# Side-chain swaps in a minibinder for an SCP2 domain-containing protein

The target, an SCP2 domain-containing protein: MSLKNDKFPSSAAFDEINNALNASEADRKDAMKQGNAVFAFTLKNAAGETESWHIDLKNKGAVGTGVGEKPTVTLSLSESDFGSLVAGKANAQRLFMSGKLKIKGDVMKATKLDPILKKAQTKAKL

The starting minibinder, 68 residues long: QMSERMREFLREYLGSVREFIEERLKEFEEEEEEEEDEEERRRRFREELAADLLGFIALAIIQFLLHR

The site is largely hydrophobic. Binder helix 2 lies against target strand residues F39, F41, I55, V73 and L75 and their neighboring helices and loops, while helix 1 meets target D30, Q34, Q93, F96 and I116. All structures and binding outcomes here come from computation, with nothing measured experimentally.

Each variant is made from and compared with the working design, the best so far. Swaps always name binder residues.

## R68N

What happens when the binder's terminal R68, which forms a salt bridge with target D27, becomes asparagine?

The predicted effect is neutral, so R68 stays. N68 finds no steady partner, suggesting that the salt bridge adds little.

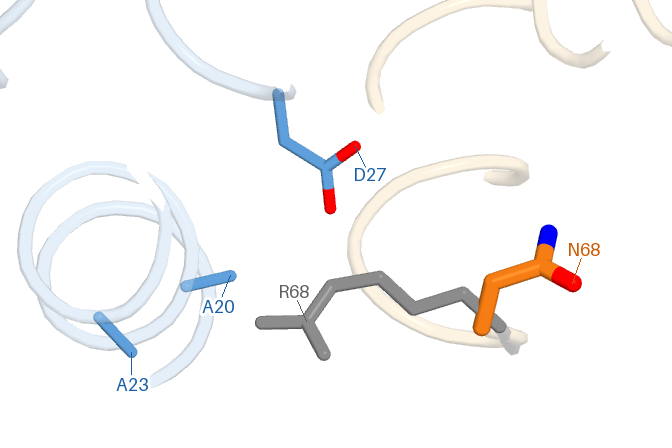
R68N near target A20, A23 and D27, with the old side chain gray, the new one orange and target residues blue. Dashes in these pictures mark polar contacts in a single prediction; the text counts only contacts that most of the models share.

## R42K

R42 in helix 2 hydrogen-bonds to the backbone of target K125. How does lysine compare?

The swap is neutral in the prediction and is not kept. K42 makes no lasting target contact, so this particular bond seems dispensable.

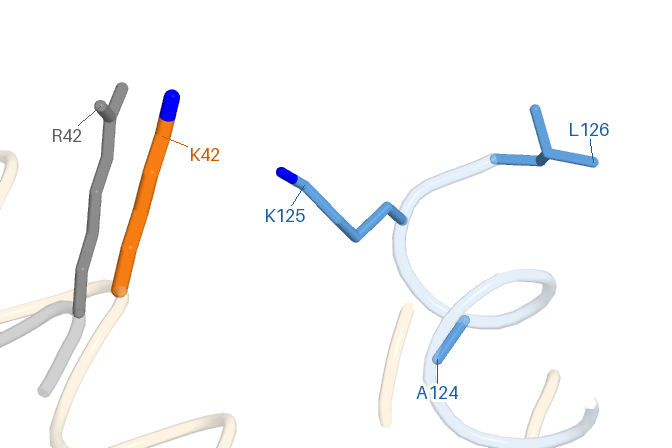
R42K beside target A124, K125 and L126.

## D52F

What does phenylalanine do in place of D52, which rests against target F96 from helix 2?

Its predicted effect is negative, and D52 stays. F52 still meets target F96, so the contacts do not explain the loss, though the ring may be too bulky here.

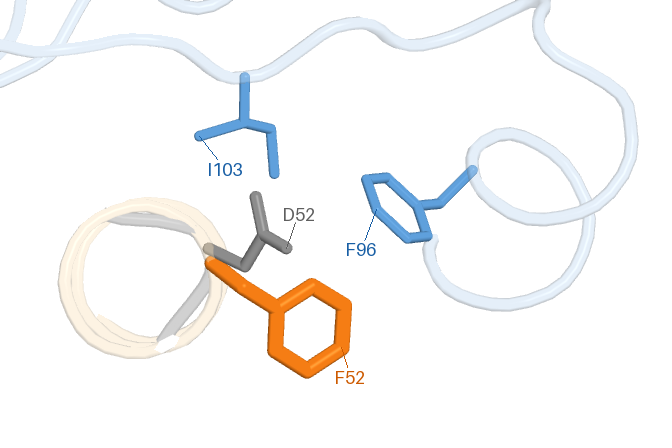
D52F with target F96 and I103.

## R24I

R24 in helix 1 only grazes target F96. What if it becomes isoleucine?

The predicted effect is negative, so the swap is dropped. I24 grazes the same ring, leaving the cause unclear. A β-branched side chain may suit this helix less well than arginine.

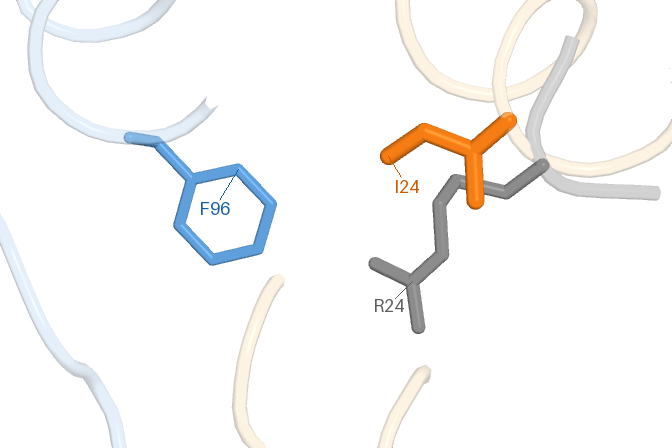
R24I near target F96.

## A51P/L65F

In helix 2, A51 lightly brushes target V73, I103, K104, G105 and V107, while L65 lies against target A20 and L21. How do proline and phenylalanine fare there?

Together their predicted effect is neutral, and neither is kept. P51 settles against target G105 and V107, and F65 adds target D27 and A31. Contacts elsewhere come and go, with those from binder R46, E47 and L49 weakening, so gains and losses may cancel.

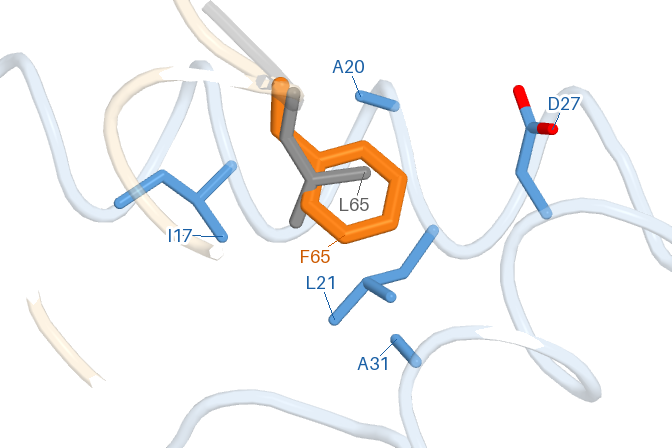
L65F among target I17, A20, L21, D27 and A31.

## R46F

What follows when R46, in helix 2 against target Q121, trades its charge for an aromatic ring?

The predicted effect is positive, and R46F enters the working design. F46 keeps target Q121 and also reaches M108, L117, A120 and L126. This mostly nonpolar patch probably suits a hydrophobic ring better than a charged group.

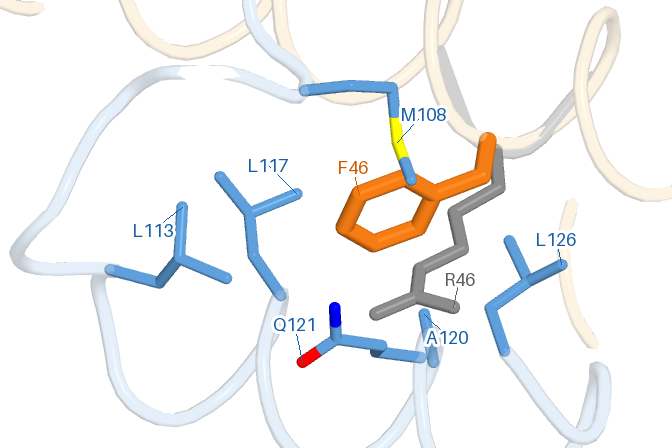
R46F with target M108, L113, L117, A120, Q121 and L126.

## S3A/E47L

S3 in helix 1 makes a backbone hydrogen bond with target D30. E47 in helix 2 touches target M108 and sits near the like charge of target D106. What if both become nonpolar?

The predicted effect is strongly negative, and both swaps are discarded. The binder can no longer be placed reliably on the target, so there are no new contacts to interpret, and neither swap can be blamed alone.

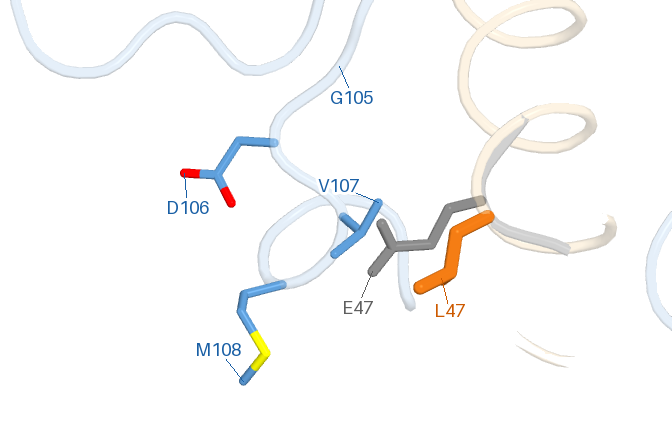
E47L near target G105, D106, V107 and M108.

## F20Y/R68Q

F20 in helix 1 leans on target F96 and M97, and terminal R68 still pairs with target D27. What comes of tyrosine and glutamine at these positions?

The pair has a positive predicted effect and joins R46F in the working design. Y20 keeps the same partners, while Q68 hydrogen-bonds to target D27. The added hydroxyl, the uncharged terminal side chain or both may help, but no variant separates them.

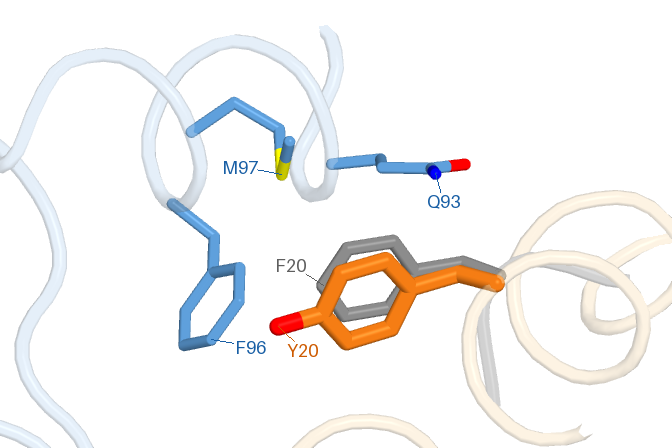
F20Y beside target Q93, F96 and M97.

## A51L

A51 in helix 2 now touches target K104. How does the larger leucine do?

The predicted effect is negative, so alanine remains. L51 adds target G105 and V107, but binder L54 loses its contact with V107. Leucine may crowd a spot that accepts compact residues, such as alanine or the proline in A51P/L65F.

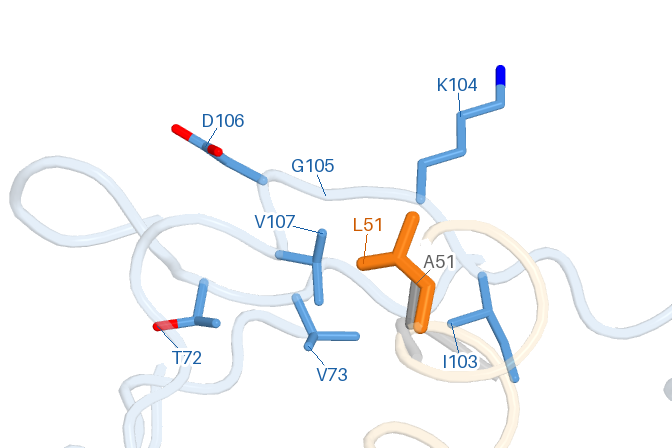
A51L among target T72, V73 and I103 through V107.

## L25K

What does lysine bring in place of L25, which meets target A120 from helix 1?

It brings a negative predicted effect and is left out. K25 hydrogen-bonds to the backbone of target K123 and touches L126, while binder F46 loses target L126 and binder L53 loses target L117. The new bond probably fails to repay the disturbed hydrophobic packing.

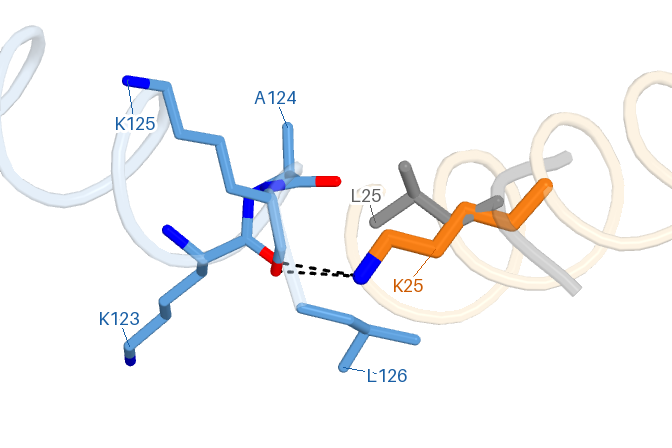
L25K near target K123, A124, K125 and L126, with the old binder laid onto the new pose.

## L49M

L49 in helix 2 now only skims target L117 and A120. Does methionine make a difference?

The predicted effect is neutral, and L49 stays. M49 just brushes target L117, so either side chain seems to play a marginal part.

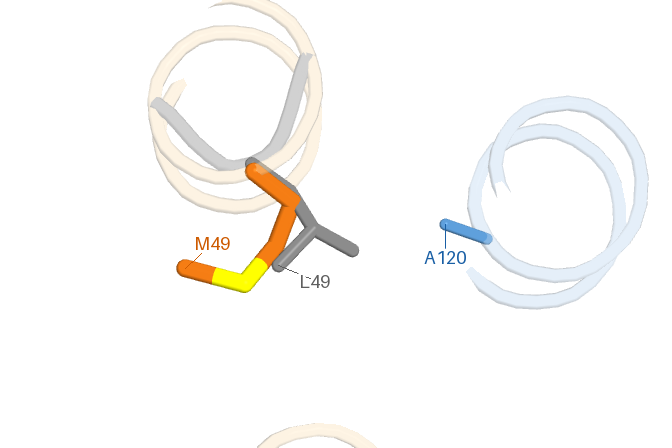
L49M near target A120.

## F46E

F46 in helix 2 sits against target L117, A120, Q121 and L126. What happens with glutamate there?

The effect is predicted to be negative, and F46 is retained. E46 keeps only a faint contact with target Q121. Both charged residues tried here trail phenylalanine, which suggests a preference for nonpolar bulk.

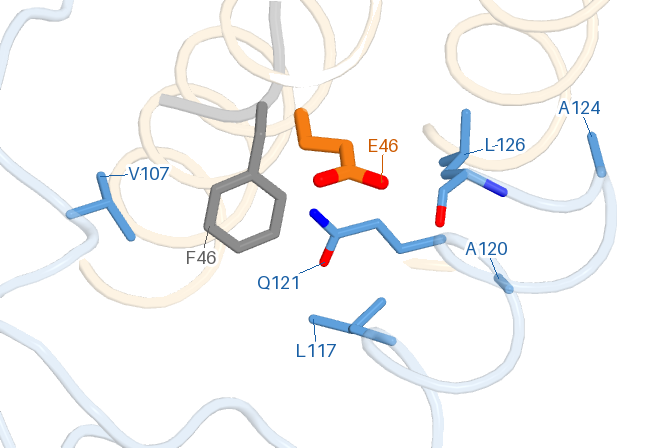
F46E with target V107, L117, A120, Q121, A124 and L126.

## R42I

R42 in helix 2 now rests on target A124 and hydrogen-bonds to its backbone. How does isoleucine compare?

Its predicted effect is strongly negative, so R42 stays. I42 has no steady partner, binder L25 loses target A120, and binder F46 loses target Q121 and L126. Lysine gave up a backbone bond without cost, so a long, positively charged side chain may matter more than the bond, although lysine was tried in an earlier design.

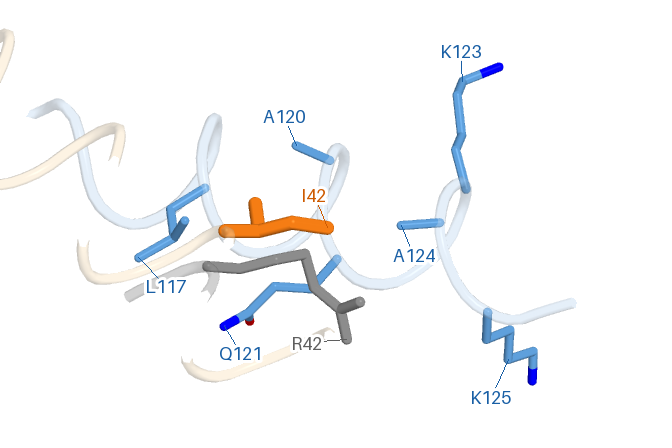
R42I near target L117, A120, Q121, K123, A124 and K125.

## M2F/A51L

M2 in helix 1 touches target A26, and A51 in helix 2 touches target K104. What if both grow?

The predicted effect is strongly negative, and neither swap is kept. F2 still meets target A26. L51 meets target G105 and V107, while binder A50 and L54 lose V107, again suggesting crowding. A51L alone costs less, so M2F seems to add to the harm here, though its contacts do not show why.

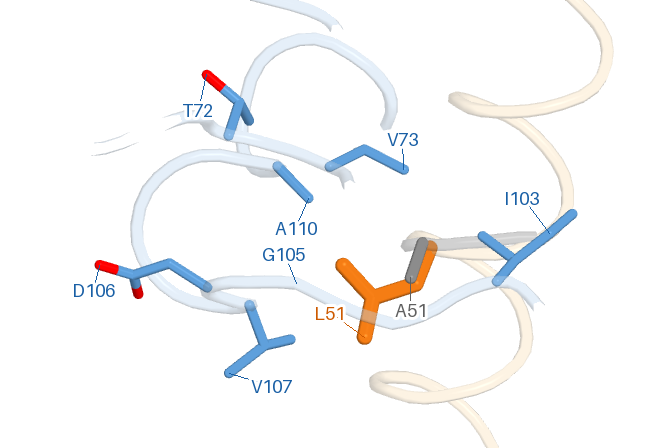
A51L among target T72, V73, I103, G105, D106, V107 and A110.

## I21Y

What changes when I21, in helix 1 against target I116, becomes tyrosine?

The predicted effect is neutral, and I21 remains. Y21 only grazes target F96, which binder Y20 loses. New contacts from binder V17 to target Q93 and binder L25 to target K119 may compensate.

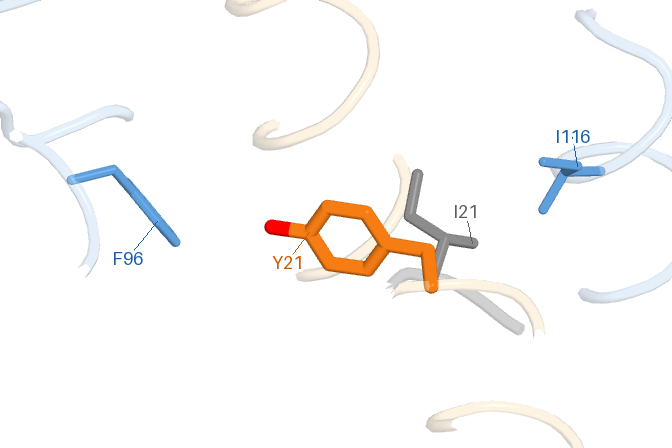
I21Y with target F96 and I116.

## H67N

H67, ending helix 2, hydrogen-bonds to the backbone of target V86 and touches A87. What does asparagine do there?

Its predicted effect is neutral, leaving the working design unchanged. N67 holds no stable target contact, so the histidine's contacts appear to contribute little.

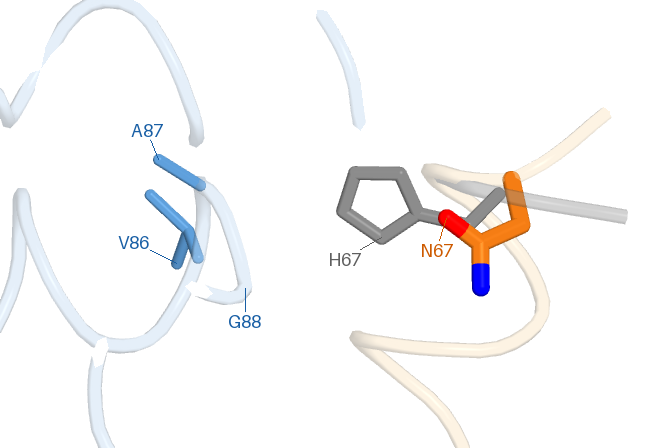
H67N beside target V86, A87 and G88.

## The final design and what this target wants

The best design overall carries F20Y/R46F/R68Q and is predicted to bind better than the start: QMSERMREFLREYLGSVREYIEERLKEFEEEEEEEEDEEERRRRFFEELAADLLGFIALAIIQFLLHQ

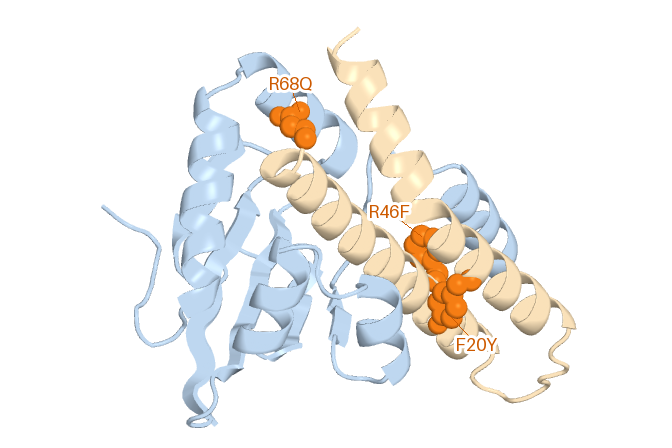
The final complex, with the target pale blue, the binder pale orange and the F20Y/R46F/R68Q side chains as orange spheres.

The confidently modelled interface rests on a hydrophobic face of binder helix 2: A50, L53, L54, F56, A58, L59, I61, I62, L65 and L66. Most of these are never swapped, so their role is inferred from contacts alone.

The predictions favor a nonpolar ring at binder position 46, against target L117, A120 and L126. Nearby on the binder they favor leucine over lysine at 25 and a long, positively charged side chain at 42. They also favor a compact residue at 51, keeping R24 and D52, and Y20 with Q68 as a pair. Binder positions 21, 49 and 67 tolerate the swaps tried.

The predictions argue against charge at binder position 46, lysine at 25, isoleucine at 24 or 42, bulk at 51 or 52, and the pairs S3A/E47L and M2F/A51L. A swap's new contacts are best weighed against the packing its neighbors lose.